# Reading a nanobody's interface with a Nitrospira DUF2513 protein

The starting design is a nanobody modelled against a DUF2513 domain-containing protein from Nitrospira. Every structure and binding outcome here comes from computation rather than experiment. Residues are numbered sequentially along each chain, not by an antibody scheme.

Target sequence: MTMSIAIDRAHIQRVLTALRERGTRCPLESIEGLCSDLTTDQIFLAVDYLTRKGQVCLTLDTDRNYWVQA

Starting design: EVQLVESGGGLVKPGGSLRLSCAASGFTSDIYEMAWFRQAPGKEREFVSAILVGGTTFYADSVKGRFTISRDNAKNSLYLQMNSLRAEDTAVYYCAANTDLRGLITFDYWGQGTLVTVSS

Co-folded model of the target and the binder:
Amino acid sequence: MTMSIAIDRAHIQRVLTALRERGTRCPLESIEGLCSDLTTDQIFLAVDYLTRKGQVCLTLDTDRNYWVQA
Amino acid sequence: EVQLVESGGGLVKPGGSLRLSCAASGFTSDIYEMAWFRQAPGKEREFVSAILVGGTTFYADSVKGRFTISRDNAKNSLYLQMNSLRAEDTAVYYCAANTDLRGLITFDYWGQGTLVTVSS
């Protein structure tokens, strides 16, 4: 199902760049601090898009923590 | 069969409160992310709130501080406590869920919706 928030290439690129510059896996909650100019909705939509394109990897560990890595 | 059934919608005056419930049934595997979305007349469906498997919660800016999401894993139920309601909160509210790590805001399972009307 397509989200009502429009996909914005600038937001997607902003998130991808931040994750690439980090170079290691990032706690999902920490992306807000890396991209403080973006809302939670914009970040989640970007992460979902990038994961589907294979440019980032979203994982869930055994302690139920979410991780994102470019 | 897999079902998500929302309840608790109704008519309420501005400043009032409502508590929405979503009962999940028929799932044979763990439910991962759960969320509330809403759709007002003439508008696209929008994200309201999500609760992740580990209990971390997220909210749209428009509802932060007024809405609280929670879930009861023993009952497979999702809740949305809505306080300080405004006319712009008028919408059909939908429960959504995933059974694997499919996405943070993209969902495979949806309920039929419950109507919330905030009006004088």

All three binding loops meet the target's strands: binder Y32 and E33 (CDR1), L52 and V53 (CDR2), and L101 (CDR3) gather around target L60 and Y66. Binder F58, L104 and I105 cover a helical face around target F44, while the backbone of binder residues 104–106 hydrogen-bonds to target D48. Framework residues reach the target's N-terminus.

## CDR2 and the strand side of CDR3

Binder G54 only grazes target R64. How does G54→R affect the starting design?

Prediction: It probably binds less well, so the start remains the running best. The variant has no reliable modelled placement, though repulsion between the two arginines is a plausible cause.

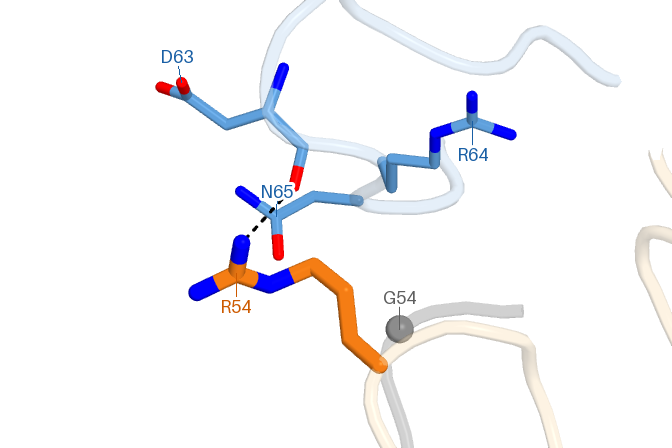
G54→R near target D63, R64 and N65, with the old side chain gray, the new one orange and target residues blue. Throughout, dashed lines are the polar contacts of just the one model drawn; the discussion ignores those that don't recur across predictions.

Binder L101 lies against target L58, T59, L60 and Y66. With L101→V, would the binder hold on more firmly?

Prediction: Yes, far more firmly, and this becomes the running best. Valine keeps all those contacts except T59. Elsewhere, binder F47 gains target T40 and binder F58 gains target E29, while binder E33 loses target Y66. A side chain branching close to the backbone may fit these strands better.

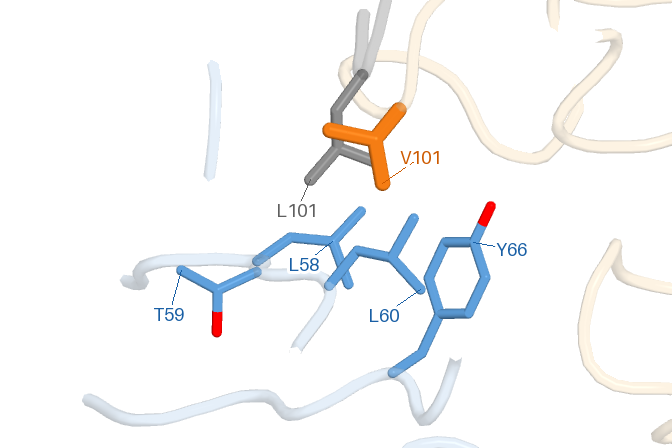
L101→V with target L58, T59, L60 and Y66.

Binder V53 touches target L60 and R64. Does the V53→Q variant outperform the running best?

Prediction: No, it falls far short, and its position on the target is uncertain. Glutamine is probably too long and polar to nestle beside the target's leucine.

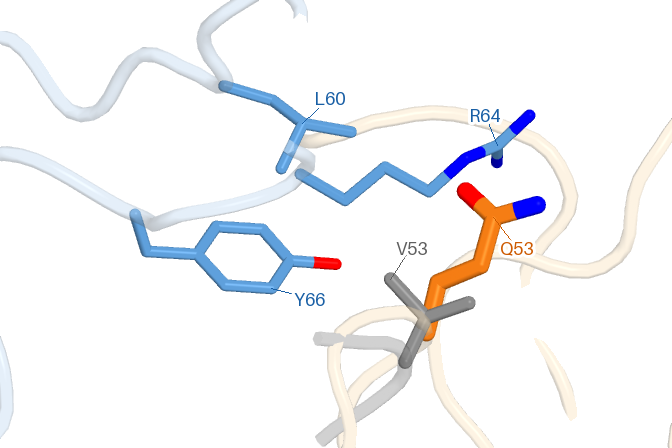
V53→Q with target L60, R64 and Y66.

Binder Y59 makes only glancing contact with target T40. How does Y59→R compare with the running best?

Prediction: It probably binds much less well. No dependable arrangement emerges, and so faint an original contact does not explain the loss.

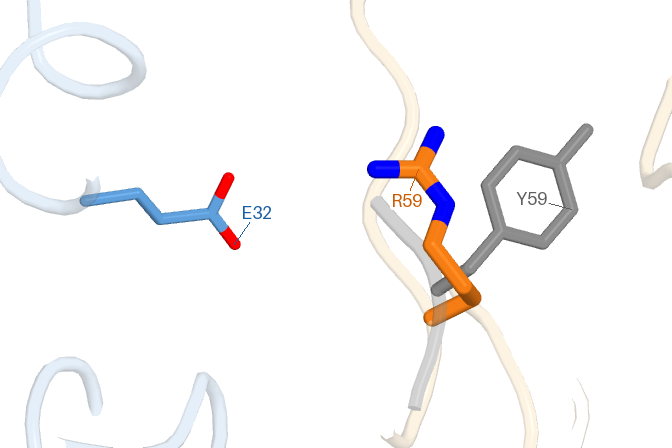
Y59→R near target E32.

Back at binder V53, beside target L60 and R64, would V53→A give a firmer hold?

Prediction: No, a far weaker one. Alanine touches target Y66 and makes backbone hydrogen bonds to it and R64, but loses L60. Together with the glutamine result, this suggests the site needs valine's compact nonpolar bulk.

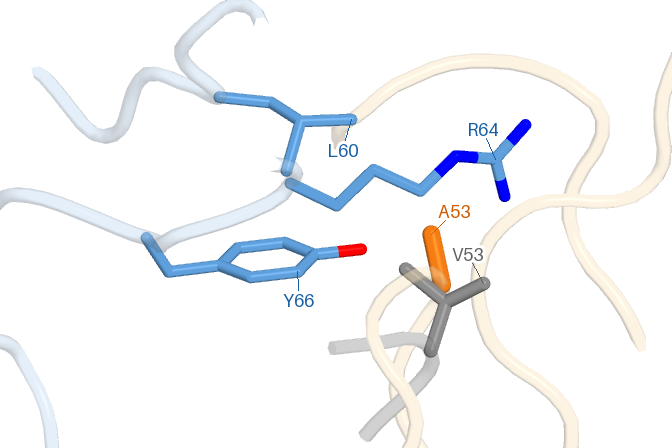
V53→A with target L60, R64 and Y66.

## Around target F44

Binder L104 sits among target L28, F44, V47 and L58, its backbone bonded to D48. Does the L104→T variant beat the running best?

Prediction: No, it underperforms by a wide margin and cannot be placed with confidence. Threonine likely underfills this greasy patch while bringing a hydroxyl into it.

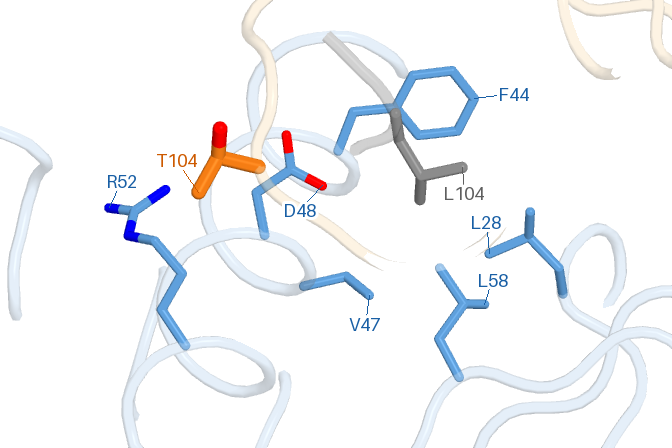
L104→T, overlaid on the earlier design's pose, with target L28, F44, V47, D48, R52 and L58.

Binder F58, in CDR2, spans target L28, E29, T40 and F44. What does F58→T do to binding?

Prediction: It probably weakens it greatly, leaving the binding geometry unresolved. A small polar residue presumably cannot cover the surface that the ring does.

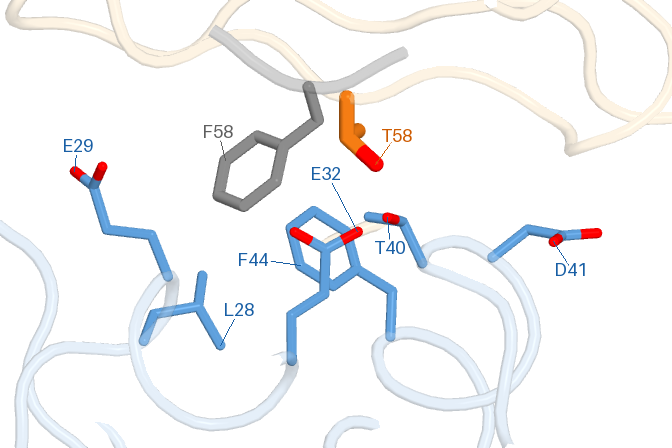
F58→T with target L28, E29, E32, T40, D41 and F44.

## CDR1 and the helical face

Binder Y32 rests on target L60 and makes a backbone hydrogen bond to target Y66. Would Y32→L tighten the hold?

Prediction: No, it loosens it. Leucine still meets target L60 but loses the backbone bond, although binder E33 regains target Y66. Tyrosine's shape may seat the loop better.

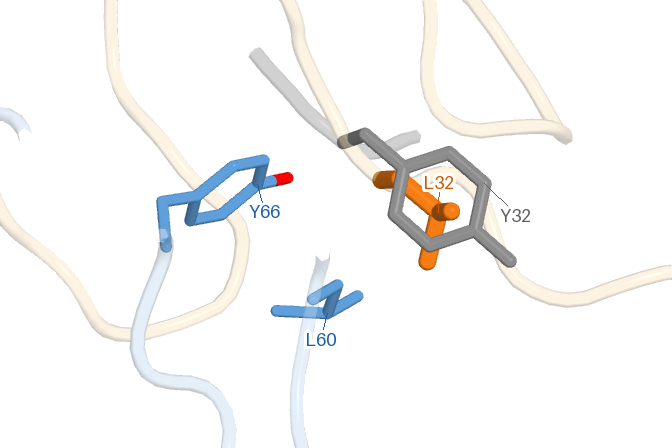
Y32→L with target L60 and Y66.

The mutation F58→H puts a different binder ring where phenylalanine meets target L28, E29, T40 and F44. Does this variant outperform the running best?

Prediction: No, it does far worse, with no trustworthy placement. Histidine, like threonine, is smaller and more polar, so the site seems to want a broad hydrophobic surface.

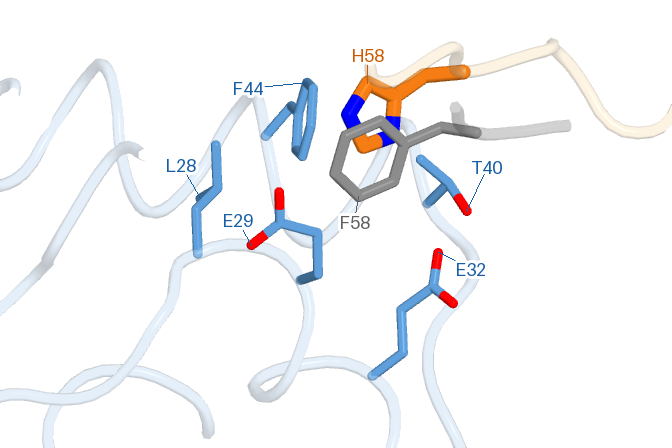
F58→H with target L28, E29, E32, T40 and F44.

In the running best, binder E33 just brushes target F44. How does E33→Q affect binding?

Prediction: It probably improves it, and Q33 joins V101 in the running best. Glutamine lies against target Y66 and hydrogen-bonds to it. Binder V53 also gains that tyrosine, and binder R102 reaches target T51. A neutral amide is likely easier to bury here than a charged carboxylate.

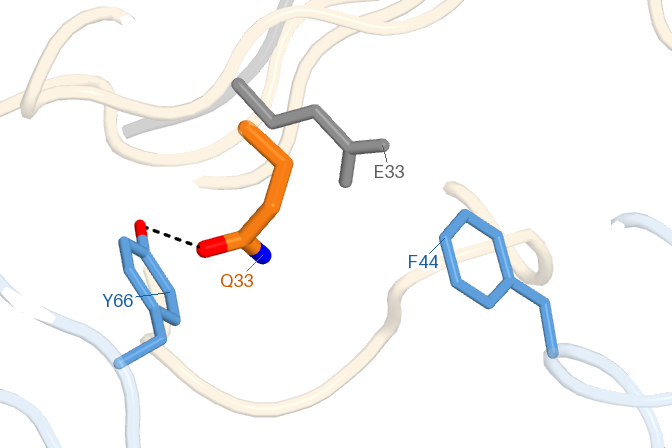
E33→Q with target F44 and Y66.

Binder L104 still contacts target L28, F44, V47 and L58. Would L104→I grip more firmly?

Prediction: No, less firmly. Isoleucine keeps the backbone bond to target D48 but loses V47, and binder F58 loses target E29 and T40. Both isoleucine and threonine branch earlier than leucine, which may limit their reach across this patch.

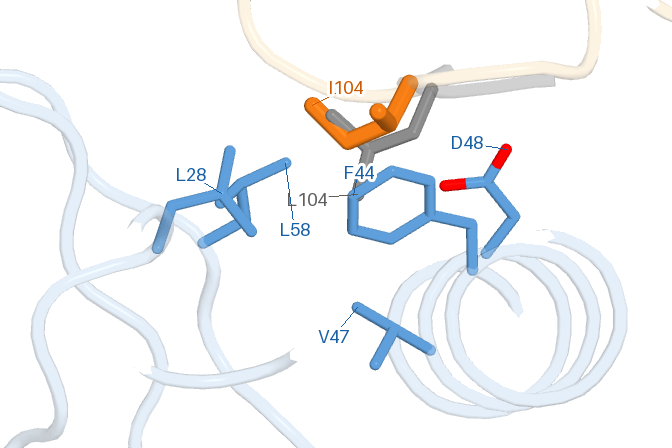
L104→I with target L28, F44, V47, D48 and L58.

Binder Q33 both touches and hydrogen-bonds to target Y66. Does the Q33→S variant outperform the running best?

Prediction: No, it trails far behind. Serine makes no consistent target contact, and binder V101 loses target L58 and T59. Though neutral and polar, serine is probably too short to reach the tyrosine.

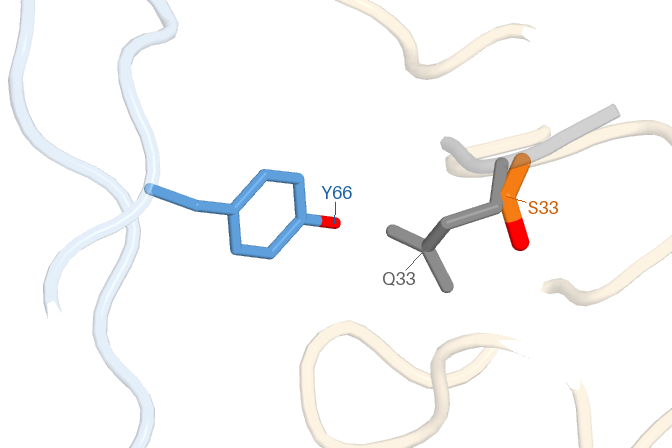
Q33→S with target Y66.

How does Q33→Y, a larger replacement for the same partner of target Y66, compare with the running best?

Prediction: It probably binds far less well. The new ring meets target F44 instead of Y66, binder V101 loses target L58 and T59, and binder T106 loses its side-chain bond to target D48. The extra bulk may displace CDR3.

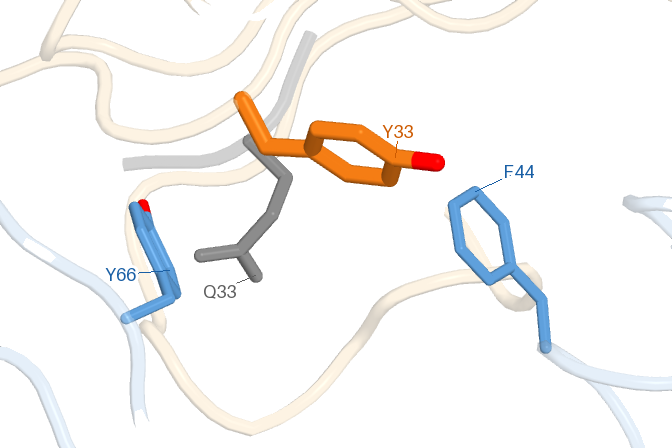
Q33→Y with target F44 and Y66.

## CDR3 and CDR1, from helix to strands

Binder I105 leans on target D41, F44 and L45, its backbone bonded to D48. With I105→L, would the binder hold on more firmly?

Prediction: No, less firmly. Leucine keeps the same partners, so the contacts do not explain the drop.

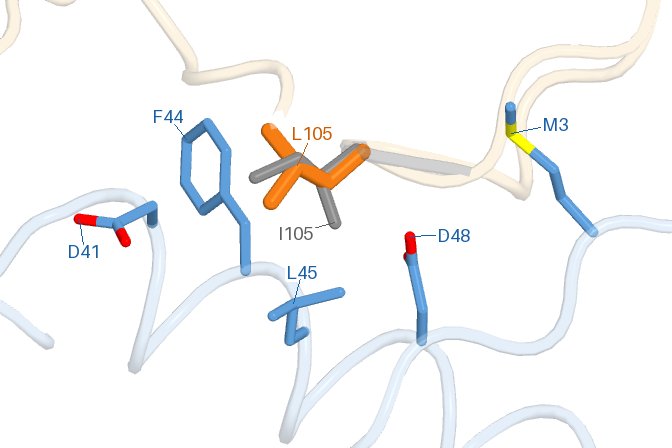
I105→L with target M3, D41, F44, L45 and D48.

Binder Y32 still lies against target L60. Does the Y32→W variant beat the running best?

Prediction: No, it fares far worse. Tryptophan keeps target L60, but binder Q33 no longer presses against target Y66, and binder V101 loses target L58 and T59. With leucine also disfavored, the fit seems specific to tyrosine's size and shape.

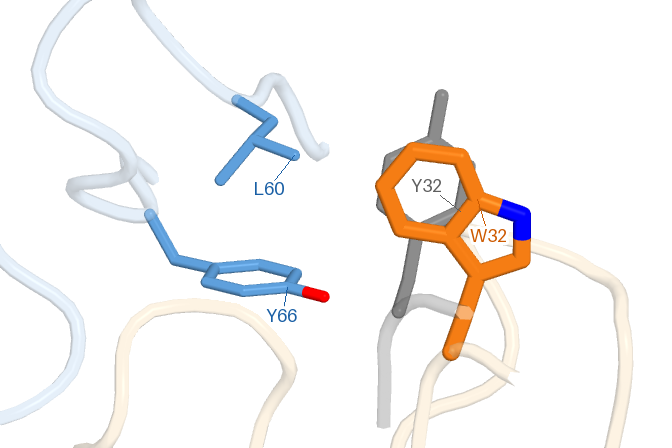
Y32→W with target L60 and Y66.

Binder V101 now touches target L58, T59, L60 and Y66. How does V101→I affect binding?

Prediction: It probably improves it, and the mutation is kept. Isoleucine contacts target T59, L60 and Y66 but not L58, while binder T56 gains target E29. Valine and isoleucine both branch at the beta carbon, unlike the original leucine, suggesting that shape matters more here than size.

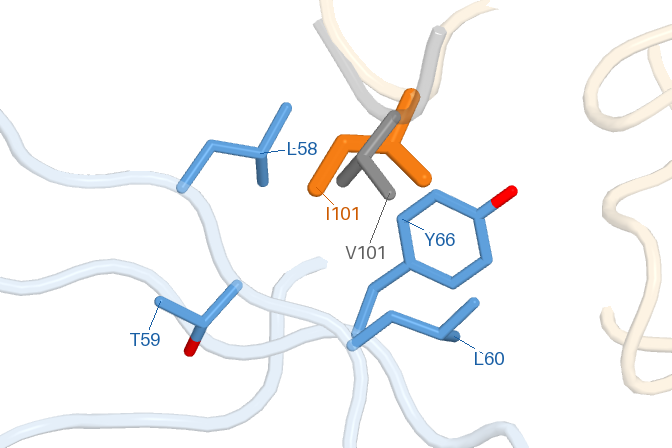
V101→I with target L58, T59, L60 and Y66.

## The whole interface

The best design overall carries E33→Q/L101→I. It has a confidently modelled interface and is predicted to bind far better than the start.

Final design: EVQLVESGGGLVKPGGSLRLSCAASGFTSDIYQMAWFRQAPGKEREFVSAILVGGTTFYADSVKGRFTISRDNAKNSLYLQMNSLRAEDTAVYYCAANTDIRGLITFDYWGQGTLVTVSS

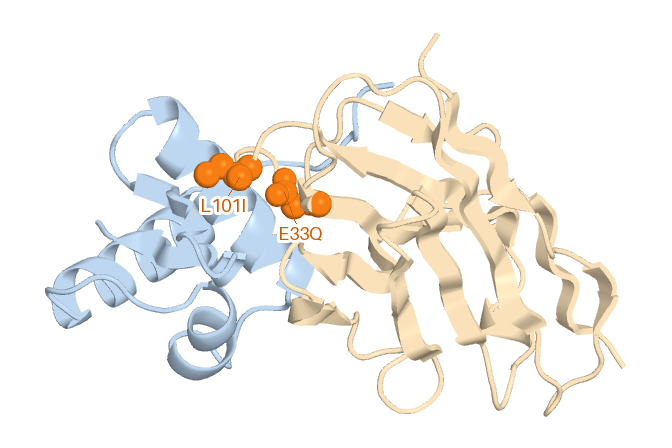
The final complex, with the target pale blue, the binder pale orange and the side chains changed by E33→Q/L101→I as orange spheres.

Along the target's strands, the predictions favor a beta-branched hydrophobic residue at binder position 101, preferably isoleucine, and a neutral glutamine at 33 that can hydrogen-bond to target Y66. Beside target L60, they prefer binder Y32 and V53 to both the smaller and the larger replacements tried.

On the helical face, they favor binder F58, L104 and I105 around target F44, with the CDR3 backbone and binder T106 bonded to target D48. Leucine and isoleucine are not interchangeable: binder position 104 prefers the former, 101 and 105 the latter. The predictions argue against polar replacements at binder positions 53, 58 and 104, arginine at 54 or 59, and a short or bulky side chain at 33.